The target is a bacterial GIY-YIG domain-containing protein.

Target sequence: MSYWVYIITNRPHGTLYVGVTGELERRIWQHKTGALEGFSKRYALKRLVHFEQFREVTSAIDREKRIKGWLRQKKIDLITRTNPLWRDLSEGWYGDKAGP

Starting minibinder sequence: MTKEEKKEKILEEINGILQIVLNNEEMIRANEKKGGISEEFAEAIENEDDEKILEIKEQLQKELGVSPKAIKERIKNVKRLFKLYKLLEEVEQ

This is the structural model for those sequences.
């Protein structure tokens, strides 16, 4: 069983949300369909810009808490180091074109 | 206060509200039962469409099992998020 710490955003260098889940593909789909969002499409956090896999739930929770506690610039540095173009890492995951 | 300090304060408040909104189990389950209902609600609130807000509020309560407390909190938080994003846009200009 795998656990995931992830970061989503609305645009490059935009609003950052750090989450943890046991089902990354389902959780990101929920974000993309507005299932978890309480605002209009324009502000919705639908771009997956970073994720890390763990085997232990406690390790994932500890990592999530650590990243949440970072200053914003440190979170930006993490994303930029591994994803310098801030691409949506979930691109192509869902097969059917619901739209980009 | 500097432009960057204003921006950081706005983003901090946005993140606090997102912790509440994105982890509400009642709203998550409701949207899984009726896809798109969360986004429809947010759009109605953003547009101040009182008739549509009432319609969706009734669906959430009567059909989807969302408590009145969770609905009230959602409306409050969505309204605040929208204001904060508008302020952020103004600061970034």
């Amino acid at each position: 069983m795998s656990y995931w710490v992830y970061i989503i955003t609305n645009r490059p260098h935009g609003t950052l949300y750090v989450g943890v889940t046991g089902e990354l593909e389902r959780r990101i789909w929920q974000h993309k369909t507005g299932a978890l969002e309480g605002f209009s499409k324009r502000y919705a956090l639908k771009r997956l810009v970073h994720f890390e896999q763990f085997r232990e739930v406690t390790s994932a929770i500890d990592r999530e808490k650590r990243i949440k506690g970072w200053l914003r610039q440190k979170k930006i540095d993490l994303i930029t180091r591994t994803n310098p173009l801030w691409r949506d890492l979930s691109e192509g995951w869902y097969g059917d074109k619901a739209g980009p | 206060m500097t432009k960057e300090e204003k921006k950081e304060k706005i983003l901090e408040e946005i993140n606090g509200i997102l912790q509440i909104v994105l982890n509400n189990e009642e709203m998550i389950r409701a949207n899984e039962k009726k896809g798109g209902i969360s986004e429809e609600f947010a759009e109605a609130i953003e547009n101040e469409d009182d008739e549509k807000i009432l319609e969706i509020k009734e669906q959430l309560q009567k059909e989807l099992g969302v408590s009145p407390k969770a609905i009230k909190e959602r409306i409050k938080n969505v309204k605040r998020l929208f204001k904060l994003y508008k302020l952020l846009e103004e600061v970034e200009q």

All structures and binding effects described here were predicted by computer, not measured in a laboratory.

## Mutant 1: S38V/K86V

The predicted effect of S38V/K86V on binding, judged against the starting design, was a reduction. The binder's Ser38 had only grazed the target's Gly34, Ala35 and Glu37, and its Lys86 had no steady partner. The mutant could not be placed reliably on the target, and those sparse contacts did not explain why.

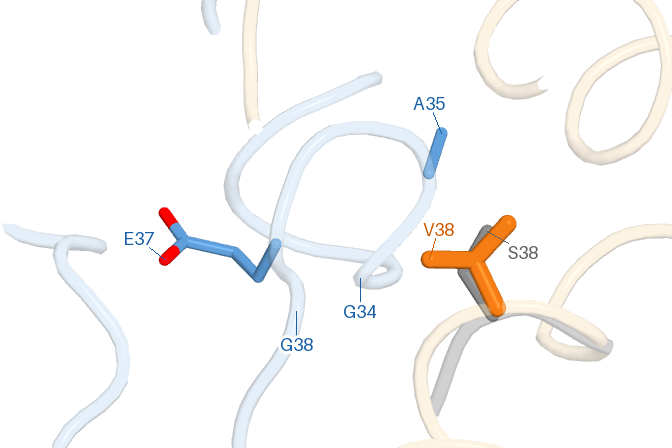
S38V overlaid on the earlier pose near the target's Gly34, Ala35 and Glu37, with the old side chain gray, the new one orange and target residues blue. In every panel, a dashed line is a polar contact in that particular model; only those that persist from model to model count as bonds in the text.

## Mutant 2: E39W/Y85H

The E39W/Y85H mutant's predicted affinity sank below that of the running best, still the starting design. The binder's Glu39 had rested against the target's Lys41, while its Tyr85 had hydrogen-bonded to the target's Thr15 and leaned on Phe39 and Tyr43. No dependable pose emerged. Histidine may have covered that aromatic patch poorly, though the bulky tryptophan could also have contributed.

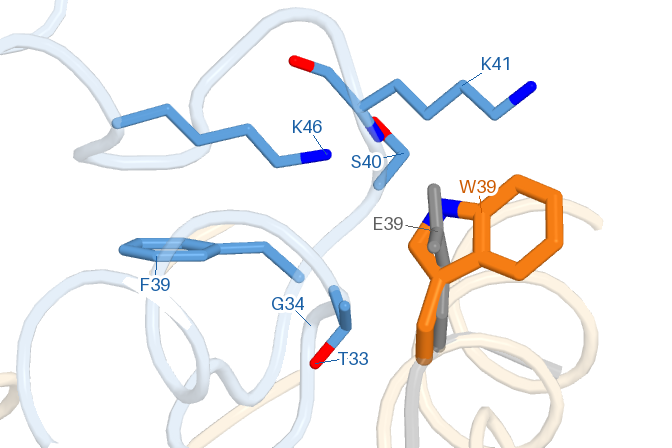
E39W overlaid on the earlier pose near the target's Phe39, Ser40 and Lys41.

## Mutant 3: I14K/L81Y

The I14K/L81Y mutant was predicted to bind less tightly than the running best. The binder's Ile14 had brushed the target's Thr15, and its Leu81 had lain against the target's Phe39. The new pose was uncertain. Adding a charge and a larger ring at these nonpolar positions may have disturbed the fit.

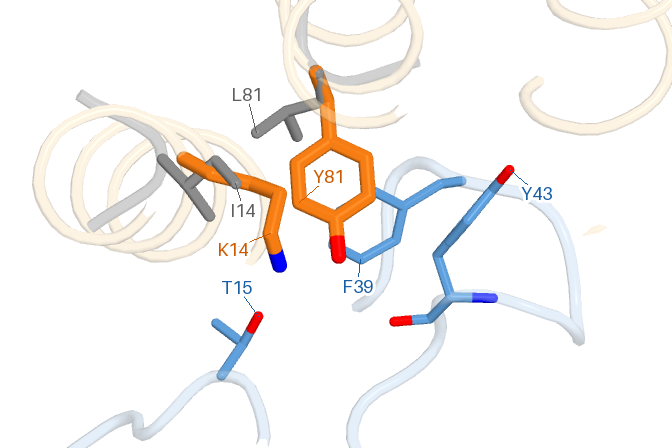
I14K and L81Y overlaid on the earlier pose with the target's Thr15, Phe39 and Tyr43.

## Mutant 4: N15D/E39K

The computed effect of N15D/E39K on binding was a large improvement, making this the running best. The binder's Asn15 had only skimmed the target's Thr15 and Leu16. Asp15 nestled against the target's Leu16 and Arg72, hydrogen-bonding to the backbone of the first and forming a salt bridge with the second. The binder's Lys39 met the target's Gly38 instead of Lys41, and the binder's Ala42 left the target's Phe39. Aspartate, which adds a negative charge with almost no change in size, looked the likelier contributor, but was not tested alone.

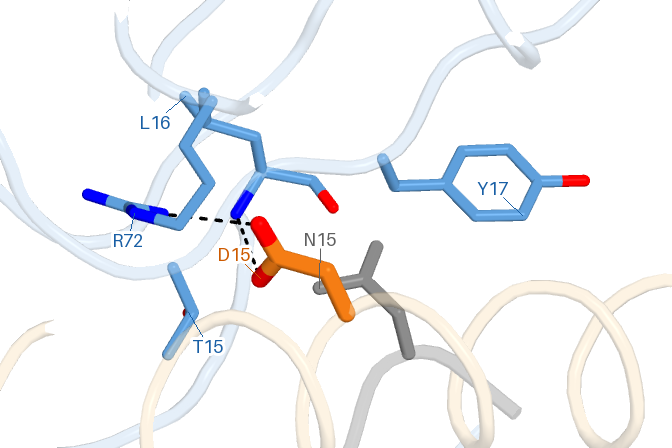
N15D with the target's Thr15, Leu16, Tyr17 and Arg72.

## Mutant 5: L22R/E89Q

The L22R/E89Q mutant's modelled affinity fell far below the running best. The binder's Leu22 had sat against the target's Tyr17, Leu36 and Glu37, and its Glu89 had made a salt bridge to the target's Arg42 and a hydrogen bond to Tyr43. No trustworthy pose was found. Arginine probably suited the largely nonpolar site poorly, and neutral glutamine cannot form a salt bridge.

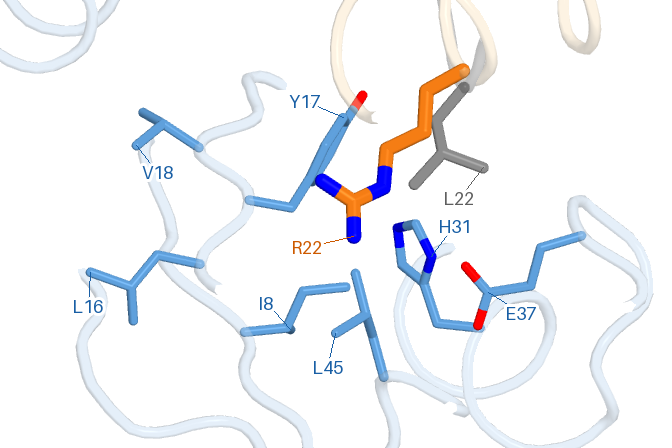
L22R overlaid on the earlier pose near the target's Tyr17, His31, Glu37 and Leu45.

## Mutant 6: L11R/L88Q

The L11R/L88Q complex was predicted to be much weaker than the running best, and its geometry was unresolved. The binder's Leu11 had touched the target's Thr15 and Arg72, while its Leu88 had just reached the target's Arg11. Placing a positive charge directly beside the target's Arg72 was a plausible cause.

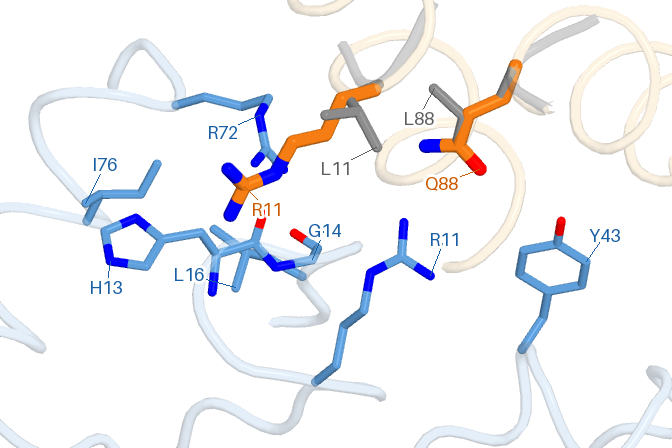
L11R and L88Q overlaid on the earlier pose near the target's Arg11, Tyr43 and Arg72.

## Mutant 7: K7R/L22M

The predicted effect of K7R/L22M on binding was an improvement, and both changes joined the running best. The binder's Lys7 had lacked a steady contact, whereas Arg7 hydrogen-bonded to the backbone of the target's His13, despite lying near the positive Arg11 and Arg72. The binder's Met22 kept the target's Tyr17 and exchanged Leu36 and Glu37 for Leu45. Elsewhere, the binder's Ala42 regained the target's Phe39, and the binder's Glu32 lost a salt bridge to the target's Arg26. Either the new hydrogen bond or methionine's flexible fit could have helped.

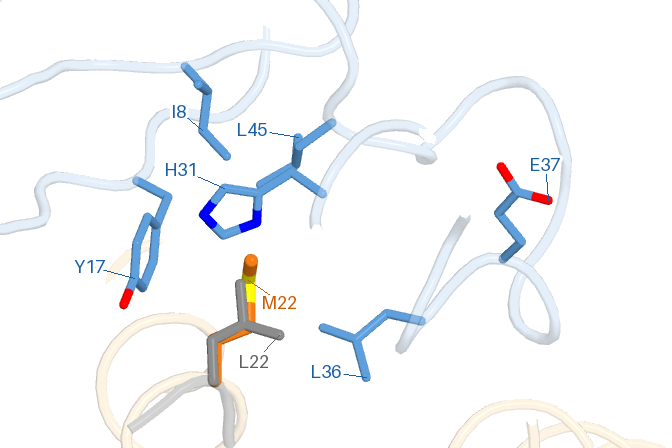
L22M with the target's Tyr17, Leu36, Glu37 and Leu45.

## Mutant 8: E8D/E92R

The E8D/E92R mutant's expected affinity dropped far below the running best. The binder's Glu8 had formed a salt bridge with the target's Arg72, which the shorter Asp8 hardly reached. The binder's Glu92 had paired with the target's Arg11 and Arg42, but Arg92 put a like charge beside Arg11. The binder's Arg7 also lost its hydrogen bond. Both reach and charge appeared to matter around these target arginines.

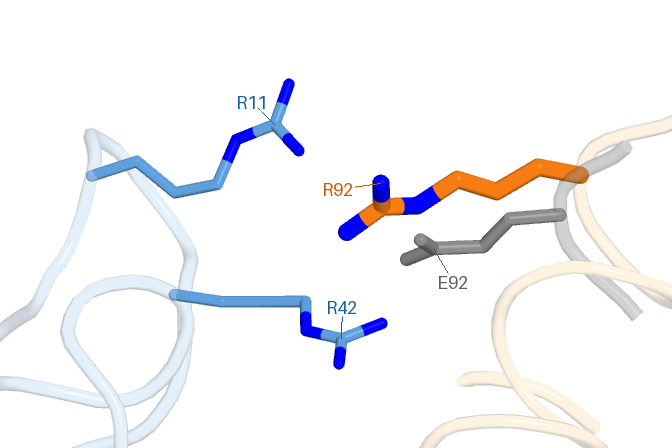
E92R with the target's Arg11 and Arg42.

## Mutant 9: E12A/Q19I

The E12A/Q19I mutant was computed to bind much less tightly than the running best. The binder's Glu12 had lain along the target's Leu71 and Arg72, hydrogen-bonding to the latter's backbone, while Ala12 scarcely touched Arg72. The binder's Gln19 had contacted the target's Tyr17 and Lys68 and hydrogen-bonded to the Val18 backbone, while Ile19 kept only Lys68. Neither new side chain can hydrogen-bond, which probably cost the binder these anchors.

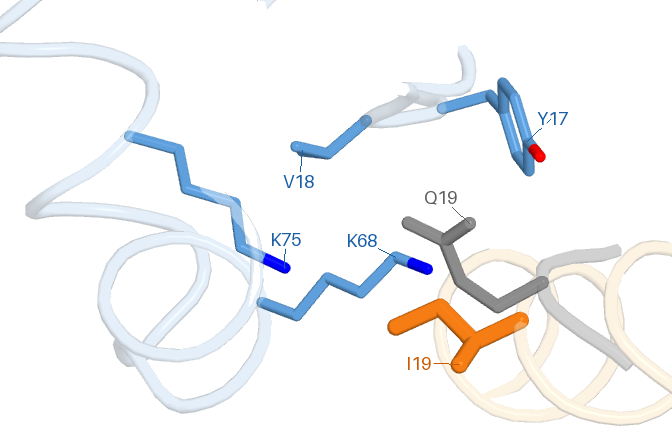
Q19I with the target's Tyr17, Val18 and Lys68.

## Mutant 10: F82W/L88D

The modelled effect of F82W/L88D on binding was a large reduction, with no reliable pose. The binder's Phe82 and Leu88 had rested on the target's Phe39 and Tyr43, respectively. Tryptophan may have crowded this aromatic patch, and aspartate offered it little nonpolar surface.

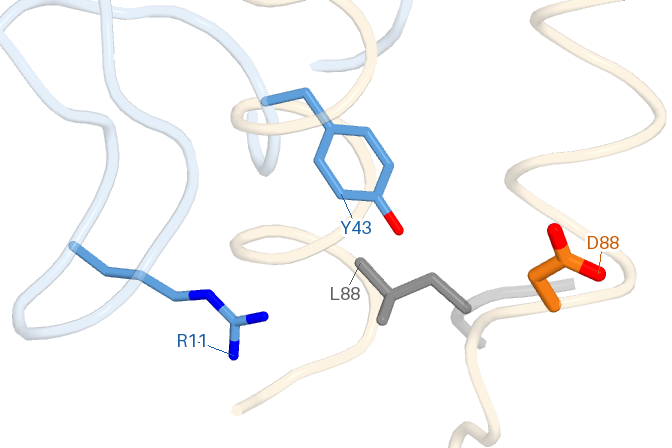
L88D overlaid on the earlier pose with the target's Arg11 and Tyr43.

## Mutant 11: D15Q/L18K

The D15Q/L18K mutant's predicted affinity sank far below the running best, and its placement was uncertain. Glutamine removed the charge that had paired the binder's Asp15 with the target's Arg72. Lysine added a charge where the binder's Leu18 had lightly touched the target's Thr15, Tyr17, Leu36 and Leu45, a mostly nonpolar setting. Either could have been costly.

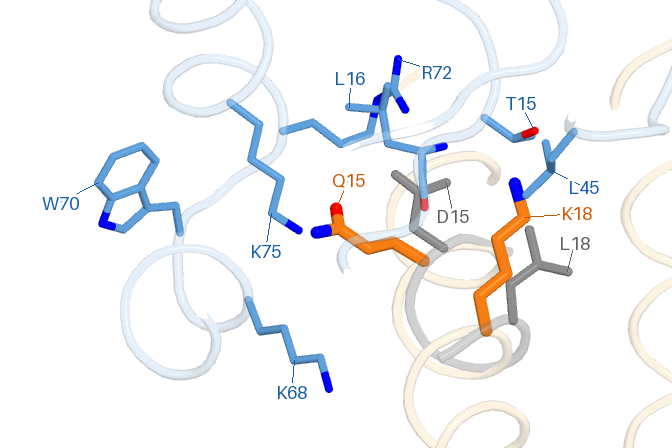
D15Q and L18K overlaid on the earlier pose near the target's Leu16, Leu45 and Arg72.

## Mutant 12: N23D/E32A

The N23D/E32A complex was predicted to be much tighter than the running best, and took its place. Like Asn23 before it, the binder's Asp23 lay against the target's Tyr17 and hydrogen-bonded to it. It also gained a salt bridge with the target's Lys68, which probably outweighed the nearby negative Glu64. The binder's Glu32 had merely grazed the target's Gln30, and Ala32 had no steady contact, while the binder's Leu18 settled against the target's Leu45. The salt bridge was the most evident explanation, though the changes were not separated.

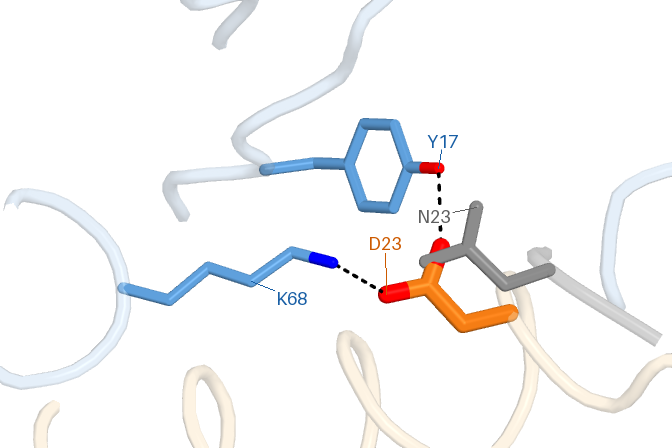
N23D with the target's Tyr17 and Lys68.

## Mutant 13: D15E/E92K

The computed effect of D15E/E92K on binding was a reduction. The binder's Glu15 preserved aspartate's bonds to the target's Leu16 and Arg72 and also touched Thr15, but the neighboring binder residue Glu12 lost its backbone hydrogen bond. Lys92 gave up the salt bridge to the target's Arg11, and a new one between the binder's Glu26 and the target's Arg27 evidently did not compensate. As in mutant 8, a positive charge at binder position 92 seemed poorly matched.

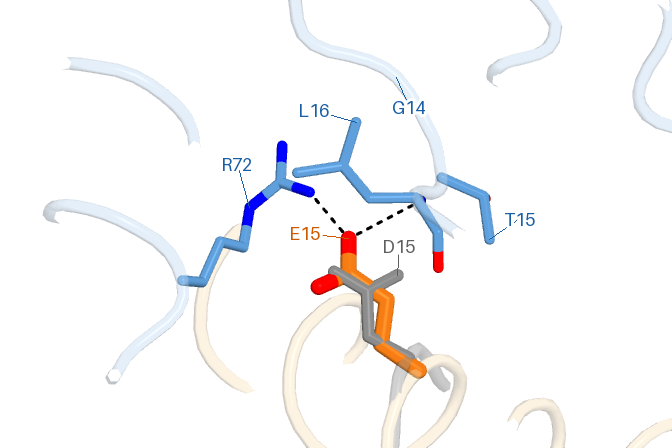
D15E with the target's Thr15, Leu16 and Arg72.

## Mutant 14: D15T/S38G

The D15T/S38G mutant's modelled affinity fell far below the running best, without a credible pose. Threonine could not reproduce the salt bridge from the binder's Asp15 to the target's Arg72. The binder's Ser38 had only brushed the target's Gly38, although a glycine in its place may have loosened the binder's third helix.

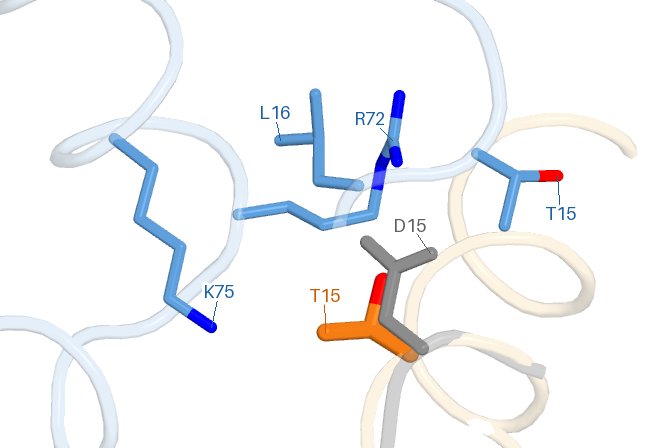
D15T overlaid on the earlier pose near the target's Leu16 and Arg72.

## Mutant 15: D15P/L18M

The D15P/L18M mutant was expected to bind far less tightly than the running best, and could not be positioned with confidence. Proline removed the carboxylate that had engaged the target's Leu16 and Arg72, and it tends to disrupt helices. That may have masked any effect of replacing the binder's Leu18, which had contacted the target's Leu45.

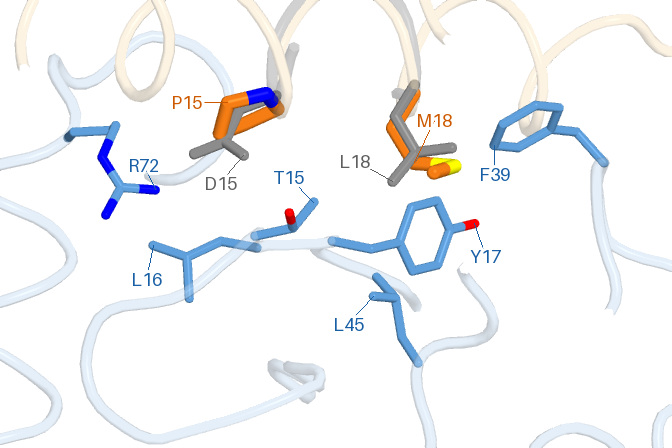
D15P and L18M overlaid on the earlier pose near the target's Leu16, Leu45 and Arg72.

## Mutant 16: Q19W/F82M

The predicted effect of Q19W/F82M on binding was a large reduction. The binder's Trp19 retained only the target's Lys68, losing Tyr17 and the Val18 backbone bond, just as isoleucine had. The binder's Phe82 had covered the target's Phe39, Ser40 and Tyr43, whereas Met82 only skimmed Tyr43. The binder's Val78 also left the target's Phe39. Both the polar anchor and the aromatic packing appeared to suffer.

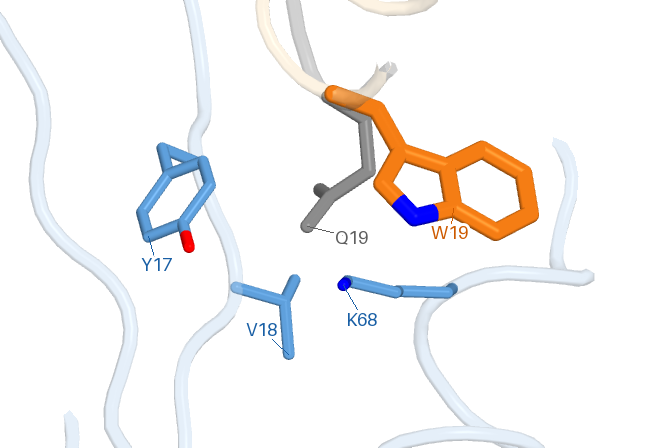
Q19W with the target's Tyr17, Val18 and Lys68.

## Mutant 17: M22F/R74I

The M22F/R74I mutant's computed affinity sank below the running best. The binder's Met22 had leaned on the target's Tyr17, and Phe22 additionally reached Phe39, Ser40, Tyr43 and Leu45. Ile74 lost the binder's faint contact with the target's Gly38. The binder's Val21 and Glu25 gained contacts, but its Asp15, Asp23 and Leu81 lost packing against the target's Arg72, Tyr17 and Phe39, respectively. The ring may have won its extra contacts by displacing more useful ones.

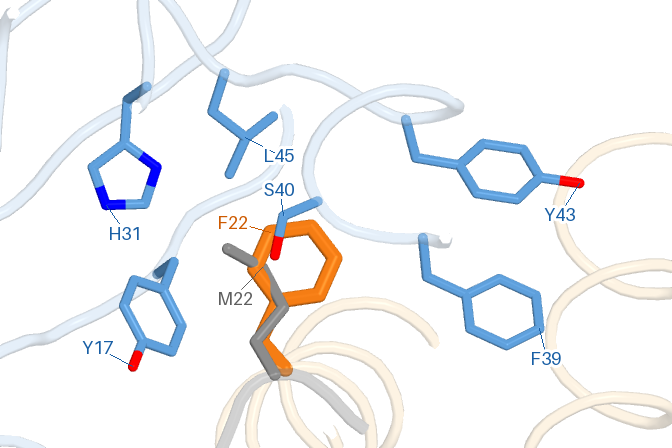
M22F with the target's Tyr17, Phe39, Tyr43 and Leu45.

## Mutant 18: R7E/M22F

The R7E/M22F complex was predicted to be much weaker than the running best. Glu7 removed the binder's like charge near the target's Arg11 and Arg72, but lost the His13 backbone bond and found no steady partner. The binder's Phe22 again spread beyond the target's Tyr17, and its Asp15 again lost packing against the target's Arg72. The steeper decline than in mutant 17 hinted that the binder's Arg7 was useful despite its charge.

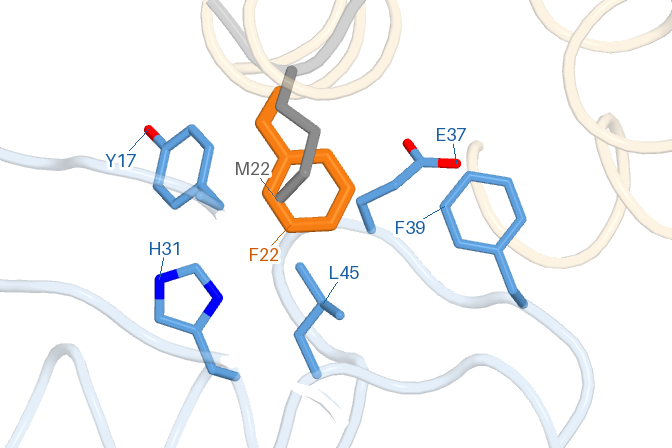
M22F with the target's Tyr17, His31, Glu37, Phe39 and Leu45.

## What the target wants from a binder

The best design overall was mutant 12, carrying K7R/N15D/L22M/N23D/E32A/E39K. It had a confidently modelled interface and was predicted to bind far better than the starting design.

Final sequence: MTKEEKREKILEEIDGILQIVMDNEEMIRANAKKGGISKEFAEAIENEDDEKILEIKEQLQKELGVSPKAIKERIKNVKRLFKLYKLLEEVEQ

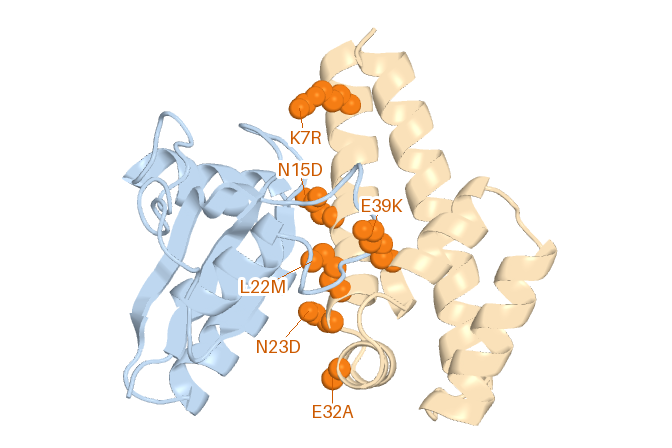
The final complex, with the target pale blue, the binder pale orange and side chains that differ from the start as orange spheres.

The binder's first and fifth helices carried most of the interface. Because changes came in pairs, individual preferences remain inferences.

Along the first helix, the predictions favored acidic side chains facing the target's positive residues: Glu8 and Asp15 for Arg72, and Asp23 for Lys68. They also favored side chains able to hydrogen-bond to the target's backbone, with the binder's Arg7, Glu12, Asp15 and Gln19 reaching His13, Arg72, Leu16 and Val18, respectively. Between these, the binder's Leu11, Leu18 and Met22 supplied moderately sized nonpolar surfaces.

On the fifth helix, the predictions favored keeping Val78, Leu81, Phe82 and Tyr85 over the target's Phe39 and Tyr43 patch, with the binder's Glu89 hydrogen-bonding to the target's Tyr43 and its Glu92 pairing with the target's Arg11.

They argued against positive charge at binder positions 11, 18, 22 and 92, against neutral residues at 15, and against trading the hydrogen bonds at 12 and 19 for nonpolar side chains. Larger rings at 22, 81 and 82 also appeared only in mutants with weaker predicted binding, even when they touched more of the target.